The target is a bacterial four helix bundle protein.

Target sequence: MAHLKLDELVVYRRSEELADHCWNLVWAWDSFARETVGRQLIRAADSIGANIAEGFGRASTADNQRFVRIARGSLYEVRHFLRRADARGLVGEREKKRLREITCELPRLLNGYLRSLKCASVVAEQGP

Starting minibinder sequence: SDLEVLEAMFQIVNFVLVKAIEKKAKEPKLSKKEMEKAKKWILKVEKKLYKKLAKLLGVDSKEAEKIKKKIGKKLKKVLDEVVKEVEKELKK

This is the structural model for those sequences.
Amino acid sequence: MAHLKLDELVVYRRSEELADHCWNLVWAWDSFARETVGRQLIRAADSIGANIAEGFGRASTADNQRFVRIARGSLYEVRHFLRRADARGLVGEREKKRLREITCELPRLLNGYLRSLKCASVVAEQGP
Amino acid sequence: SDLEVLEAMFQIVNFVLVKAIEKKAKEPKLSKKEMEKAKKWILKVEKKLYKKLAKLLGVDSKEAEKIKKKIGKKLKKVLDEVVKEVEKELKK
Repeated sequence: MAHLKLDELVVYRRSEELADHCWNLVWAWDSFARETVGRQLIRAADSIGANIAEGFGRASTADNQRFVRIARGSLYEVRHFLRRADARGLVGEREKKRLREITCELPRLLNGYLRSLKCASVVAEQGP
Repeated sequence: SDLEVLEAMFQIVNFVLVKAIEKKAKEPKLSKKEMEKAKKWILKVEKKLYKKLAKLLGVDSKEAEKIKKKIGKKLKKVLDEVVKEVEKELKK
């Protein structure tokens, strides 16, 4: 029986929130910005949650960790494209605050994911 | 916040421990007594891991204790469900 759900994980929910904020931000841009920076930003943002989901579905801890590290890489891509969008006047002050909050917190959640997997897996391997 | 990170880390601990009990539940010739023993061990490990992770984050507050209780209750519910599922299969 399935007992824990991907969509209940704080880290997954925060990745979805970031992606939705990026979507709403890009939605307001002209077509040139959407087709350049916007396309790359949205792909990177959606990749975070996608890689968390992939790792969650993996049988081995090592595979799970590998996908979570890829998710972390995508988060740094998001930070890069947001920085470029901001430099180009595409990010309003209201959006900056919320995006900064999520992009600063999400690395901590991903690193916590990795730390928790390692610590718990070591103990669980010892078994009853 | 540190509290949100702590909650997220506890969820991953629960994920690993639920996978461990699910794997145990699939062993052939498993008894209810063996499942109860596994459940007790997992709950002991949970408390040890929650304490370790809270210490690593330097979070020791009333709010952190509320999170420990909330997330720990979810684990206990799942463990009880798994034991009940094994008991049902043994009656066949």

Nothing here has been measured: every structure and every effect on binding is a computed prediction.

## Variant 1

Is predicted binding tighter or looser after Met9→Phe + Gln11→Met? Much looser. In the starting binder's first helix, Met9 lies against target Gly112 and Arg115, while Gln11 hydrogen-bonds to the backbone of target Glu8 and Val10. Methionine cannot replace those amide bonds, and phenylalanine may fit poorly, but the variant cannot be placed reliably on the target, so both explanations are conjecture. The starting design remains the running best.

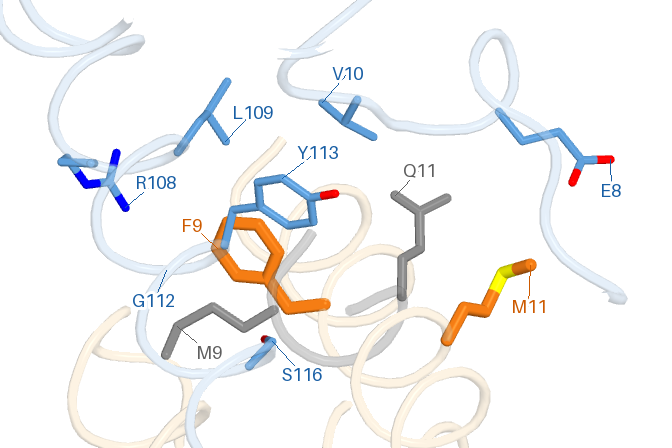
Met9→Phe + Gln11→Met near target Glu8, Val10 and Gly112, with old side chains gray, new ones orange and target residues blue. Here and below, any dashes link polar atoms that lie close in one sampled model; the text follows the consensus of the predictions, so the two can differ.

## Variant 2

Is predicted affinity lower or higher after Gln11→Ile + Phe15→Ser + Ala20→Ile + Leu57→Phe? Far lower. Isoleucine gives up the hydrogen bonds of binder Gln11, and serine loses the contact that Phe15 makes with target Phe56. These losses probably outweigh the new contacts of binder Ile20 with target Ala124 and Pro128.

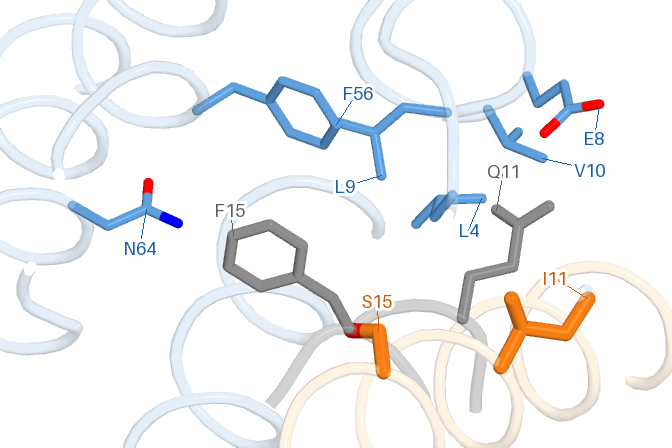
Gln11→Ile + Phe15→Ser with target Leu4, Glu8, Val10 and Phe56.

## Variant 3

Is binding preserved with Phe15→Gln + Val18→Ile + Leu49→Ala + Leu57→Met? No, it is predicted to fall sharply. Binder Gln15 forms hydrogen bonds with target His3 and Leu4 but leaves Phe56, and the small binder Ala49 no longer reaches target Ala120. The whole binder shifts. New polar bonds seem a poor exchange for the lost nonpolar contacts.

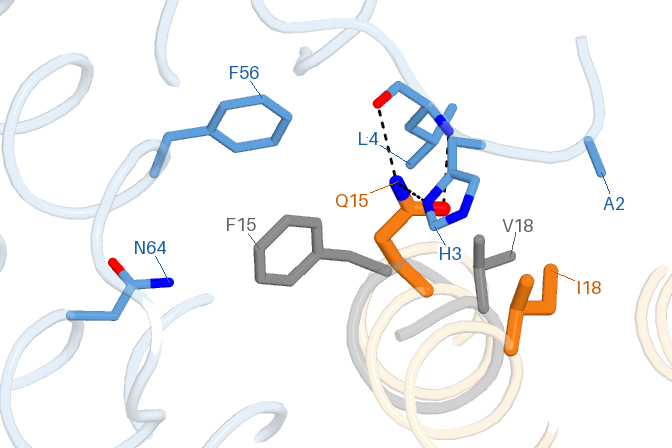
Phe15→Gln + Val18→Ile with target His3, Leu4 and Phe56.

## Variant 4

Tighter or looser binding after Val78→Phe + Glu81→Leu? Neither, really, in the prediction. On the binder's third helix, Phe78 covers target Met1 as well as His3, and Leu81 only brushes Met1. Meanwhile binder Glu22 loses its hydrogen bond to target His3. Contacts are rearranged with no net benefit, so the starting design stays.

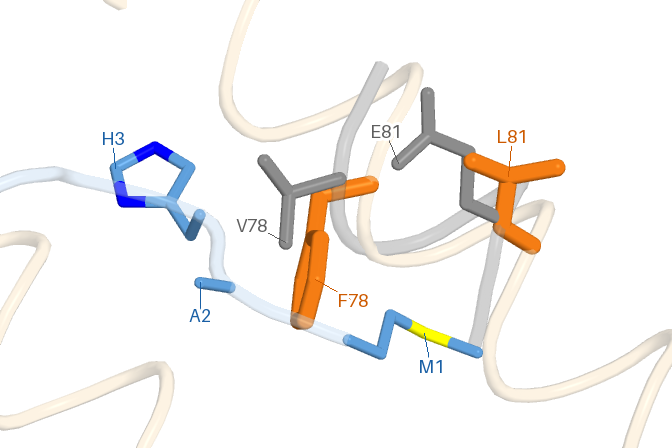
Val78→Phe + Glu81→Leu with target Met1, Ala2 and His3.

## Variant 5

Does computed affinity fall or rise after Ala8→Thr + Ala38→Val + Leu53→Phe + Leu56→Glu? It rises, and all four substitutions enter the running best. Two leucines on the binder's second helix that hardly reach the target become real partners: Phe53 rests against target Ser116 and Cys119, and the negative Glu56 forms a salt bridge with target Arg115.

Binder position 8 trades target Val10 for Val11 and Tyr113, while binder Val38 makes no lasting contact. Engaging more of the second helix plausibly helps, though no single substitution can take the credit.

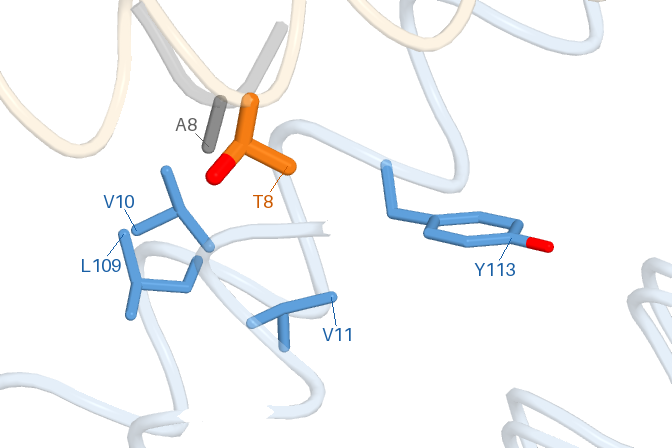
Ala8→Thr with target Val10, Val11, Leu109 and Tyr113.

## Variant 6

Does binding hold up with Glu4→Val + Thr8→Met + Ile12→Pro + Leu57→Gln? No, it is predicted to weaken. Binder Met8 touches a wider nonpolar patch, but Val4 cannot keep the salt bridge to target Arg14. Binder Pro12 still meets target Tyr113, Ser116 and Leu117, yet proline lacks the backbone hydrogen that a helix uses and may strain this one.

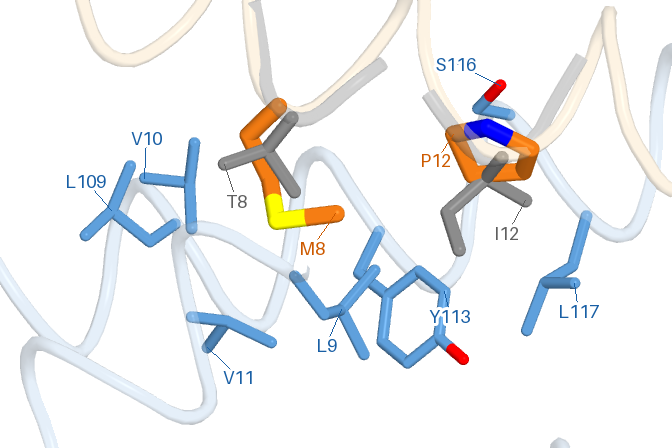
Thr8→Met + Ile12→Pro with target Val11, Tyr113, Ser116 and Leu117.

## Variant 7

Should we expect a tighter or looser grip after Leu49→Glu + Phe53→Trp? The prediction is far looser. Binder Trp53 keeps the same neighbours, target Ser116 and Cys119, while position 49 moves from target Ala120 to Cys119. A charge on this largely nonpolar patch may be costly, or the larger ring may crowd it; the contacts do not settle which.

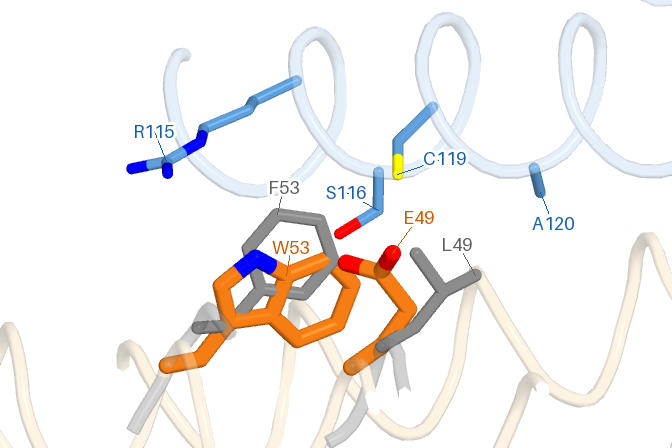
Leu49→Glu + Phe53→Trp with target Ser116, Cys119 and Ala120.

## Variant 8

Is modelled binding lower or higher after Glu4→Lys + Leu57→Met? Essentially the same, and neither substitution is kept. Binder Lys4 turns a salt bridge with target Arg14 into a meeting of like charges, though it still lies along target Val10 and Arg14. Binder position 57 loses only a faint contact. The bridge apparently contributes little, perhaps because water screens the charges.

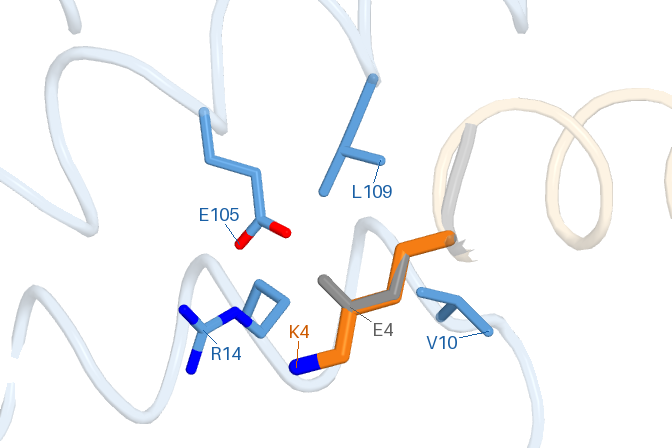
Glu4→Lys with target Val10, Arg14 and Glu105.

## Variant 9

Is binding preserved with Met9→Arg + Ile12→Phe + Phe53→Tyr + Glu81→Asn? No, the predicted loss is large. Binder Arg9 brings a positive charge beside target Arg115, where methionine is neutral. Binder Phe12 gains target Leu9 and Val11 but leaves Ser116, and binder Tyr53 loses target Cys119. Repulsion and altered fit could both contribute.

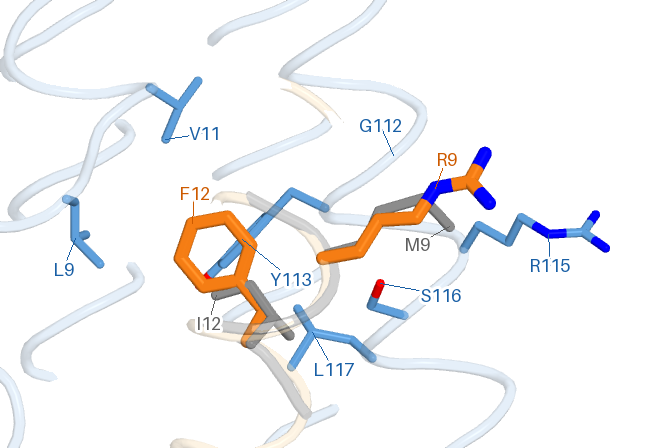
Met9→Arg + Ile12→Phe with target Leu9, Tyr113, Arg115 and Ser116.

## Variant 10

Tighter or looser after Gln11→Glu + Phe53→Trp? Much looser, as computed. Glutamate has nearly the shape of glutamine but cannot donate a hydrogen bond, and the links to the backbone of target Glu8 and Val10 disappear. That is a likely cause, although binder Trp53, still against target Ser116 and Cys119, also features in variant 7 and may share the blame.

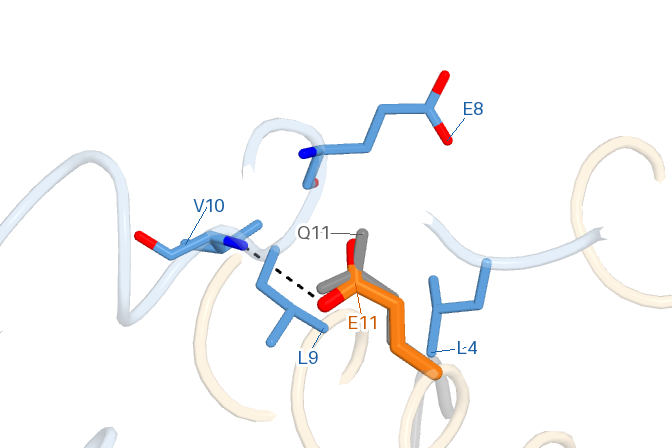
Gln11→Glu with target Leu4, Glu8, Leu9 and Val10.

## Variant 11

Is expected affinity lower or higher after Ser1→Asp + Thr8→Val + Ile12→His + Lys74→Leu? Far lower. Binder His12 puts a polar ring against target Tyr113 and Leu117 and loses Ser116. Binder Leu74 gives up a salt bridge with target Glu8, and binder Asp1 sits near the similarly charged target Glu105. Any of these could hurt.

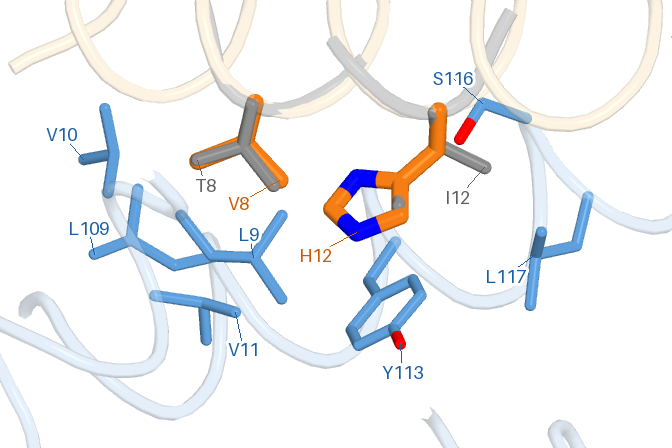
Thr8→Val + Ile12→His with target Val11, Tyr113, Ser116 and Leu117.

## Variant 12

Is binding maintained with Thr8→Ala + Ile21→Ala + Glu22→Ala + Phe53→Leu? No, it drops steeply in the prediction. Back as leucine, binder position 53 leaves target Ser116 and Cys119, while binder Ala8 exchanges target Val11 and Tyr113 for Leu109. Binder Ala22 cannot hydrogen-bond to target His3, and the binder settles differently. The result fits a useful role for Phe53 without isolating it.

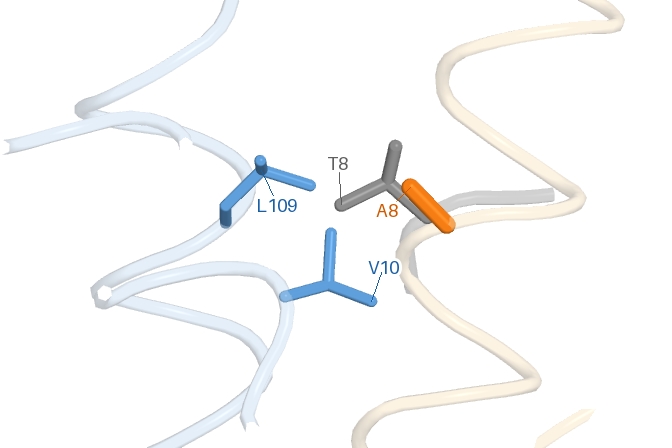
Thr8→Ala with target Val10 and Leu109, the old binder overlaid on the new pose.

## Variant 13

Does modelled binding tighten or loosen after Lys19→Arg + Glu22→Ile? Neither, really, so the running best stands. Binder Arg19 donates a hydrogen bond to the backbone of target Arg58, just as lysine does. Binder Ile22 drops the bond to target His3 and merely grazes Met1, suggesting that this bond is dispensable.

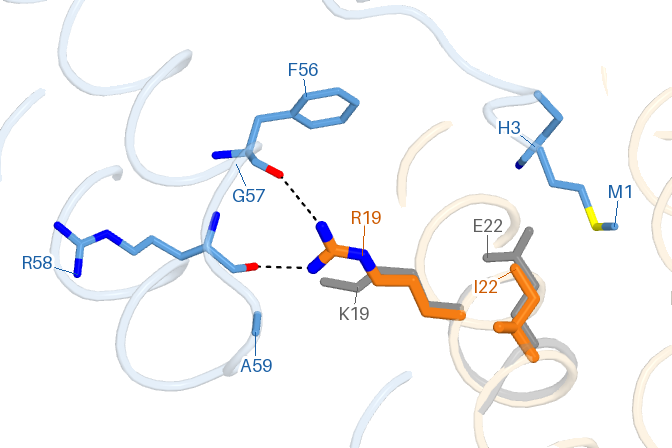
Lys19→Arg + Glu22→Ile with target Met1, His3 and Arg58.

## Variant 14

Lower or higher predicted affinity after Val5→Thr + Gln11→Glu + Lys19→Arg + Lys74→Glu? Lower. Binder Thr5 largely withdraws from target Arg108 and Leu109. Binder Glu11 keeps the bond to the backbone of target Val10 but not Glu8, and binder Glu74 loses the salt bridge to that same Glu8. This time binder Arg19 also misses target Arg58. Several losses probably add up.

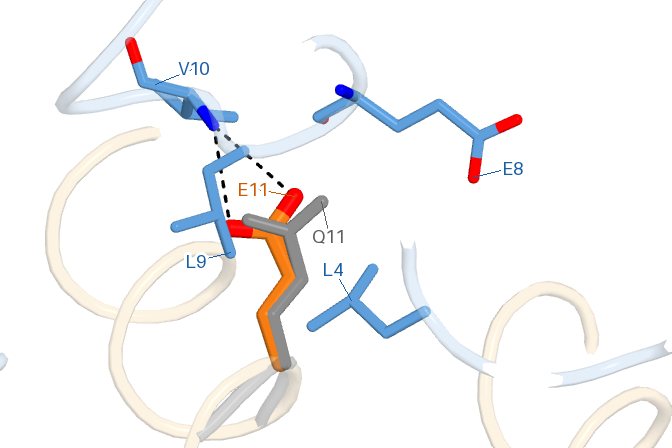
Gln11→Glu with target Glu8, Leu9 and Val10.

## Variant 15

Is binding preserved with Leu17→Phe + Glu46→Ala? Preserved and improved, according to the prediction, and both join the running best. Binder Leu17 has no consistent partner, whereas the larger phenylalanine reaches target Val123 and Ala124. Binder position 46 stays off the target in either form. The added nonpolar contact is the likelier cause, though alanine could also steady the second helix.

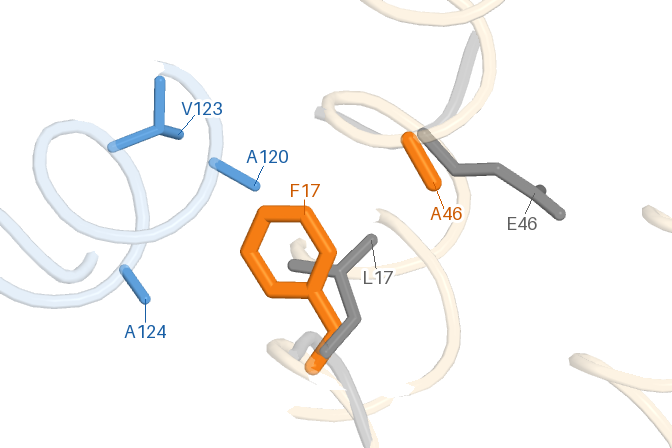
Leu17→Phe + Glu46→Ala with target Ala120, Val123 and Ala124.

## Variant 16

Tighter or looser after Val18→Thr + Glu22→Tyr? Neither, as modelled, and the pair is left behind. Binder position 18 only skims target His3 before and after. Binder Tyr22 swaps a hydrogen bond with target His3 for contact with Met1. Again, the surface facing the target's first few residues looks tolerant.

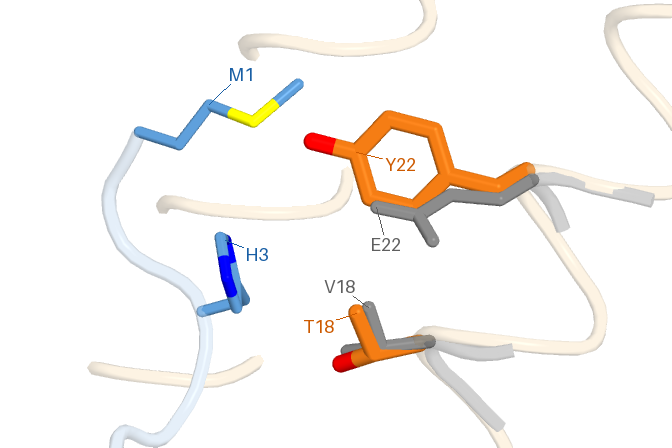
Val18→Thr + Glu22→Tyr with target Met1 and His3.

## Variant 17

Is computed binding lower or higher after Thr8→Gly + Glu22→Ala? Essentially the same, leaving the running best unchanged. Binder Gly8 loses target Val11 and Tyr113, and binder Ala22 loses target His3. Evidently neither original side chain is essential here, which hints that the gain in variant 5 owes more to its other substitutions than to Thr8.

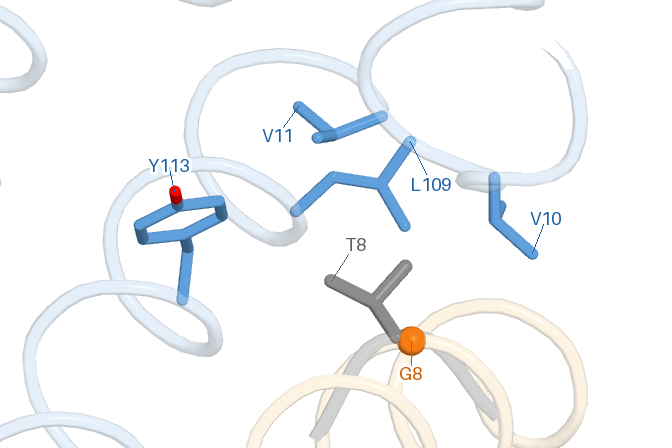
Thr8→Gly with target Val10, Val11 and Tyr113.

## Variant 18

Is binding preserved with Ser1→Lys + Asp2→Ser? Yes, it is predicted to be about the same, and neither is adopted. Binder Lys1 loses the backbone hydrogen bond to target Glu105, and binder Ser2 replaces a salt bridge to target Arg108 with a hydrogen bond. Chain ends are often mobile, which may explain the tolerance.

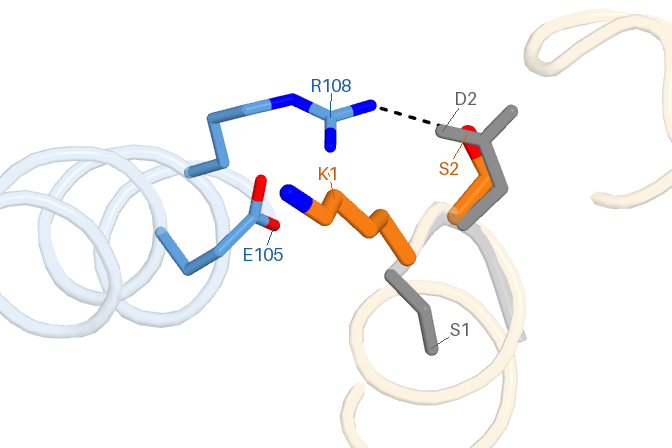
Ser1→Lys + Asp2→Ser with target Glu105 and Arg108.

## What the target wants

The best design overall is variant 15, with far better predicted binding than the start. It carries Ala8→Thr + Leu17→Phe + Ala38→Val + Glu46→Ala + Leu53→Phe + Leu56→Glu.

Final sequence: SDLEVLETMFQIVNFVFVKAIEKKAKEPKLSKKEMEKVKKWILKVAKKLYKKFAKELGVDSKEAEKIKKKIGKKLKKVLDEVVKEVEKELKK

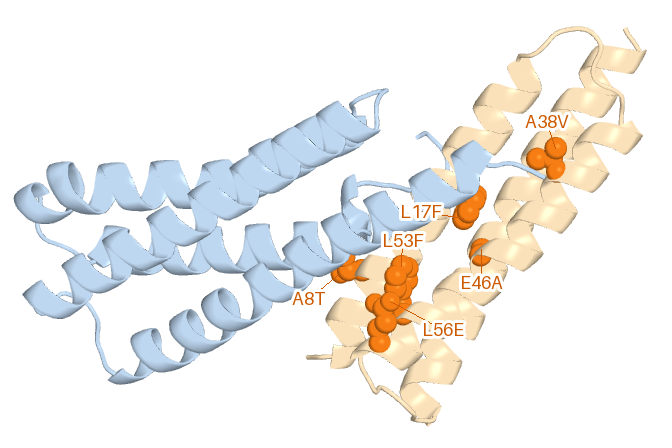
The final complex, with the target pale blue, the binder pale orange and side chains that differ from the start as orange spheres.

The predictions favor a first helix with a mostly nonpolar face: Met9 against target Gly112 and Arg115, Ile12 against target Tyr113 and Leu117, Phe15 against target Phe56, and Phe17 against target Val123 and Ala124. Among these, binder Gln11 supplies an amide that can both donate and accept hydrogen bonds at the target backbone. On the second helix, they favor Leu49 by target Ala120, Phe53 by target Ser116 and Cys119, and Glu56 opposite target Arg115.

Because substitutions come in groups, advice on any one position is an inference. Still, the predictions argue against replacing binder Gln11, putting a positive charge or a ring at 9, proline or a ring at 12, a polar residue at 15, a small or acidic one at 49, or a larger ring at 53. Binder positions 1, 2, 4, 8, 18 and 22 appear more forgiving, so the favored design keeps the central fit and Gln11's hydrogen bonds while extending contact along the target helix from Arg115 to Ala124.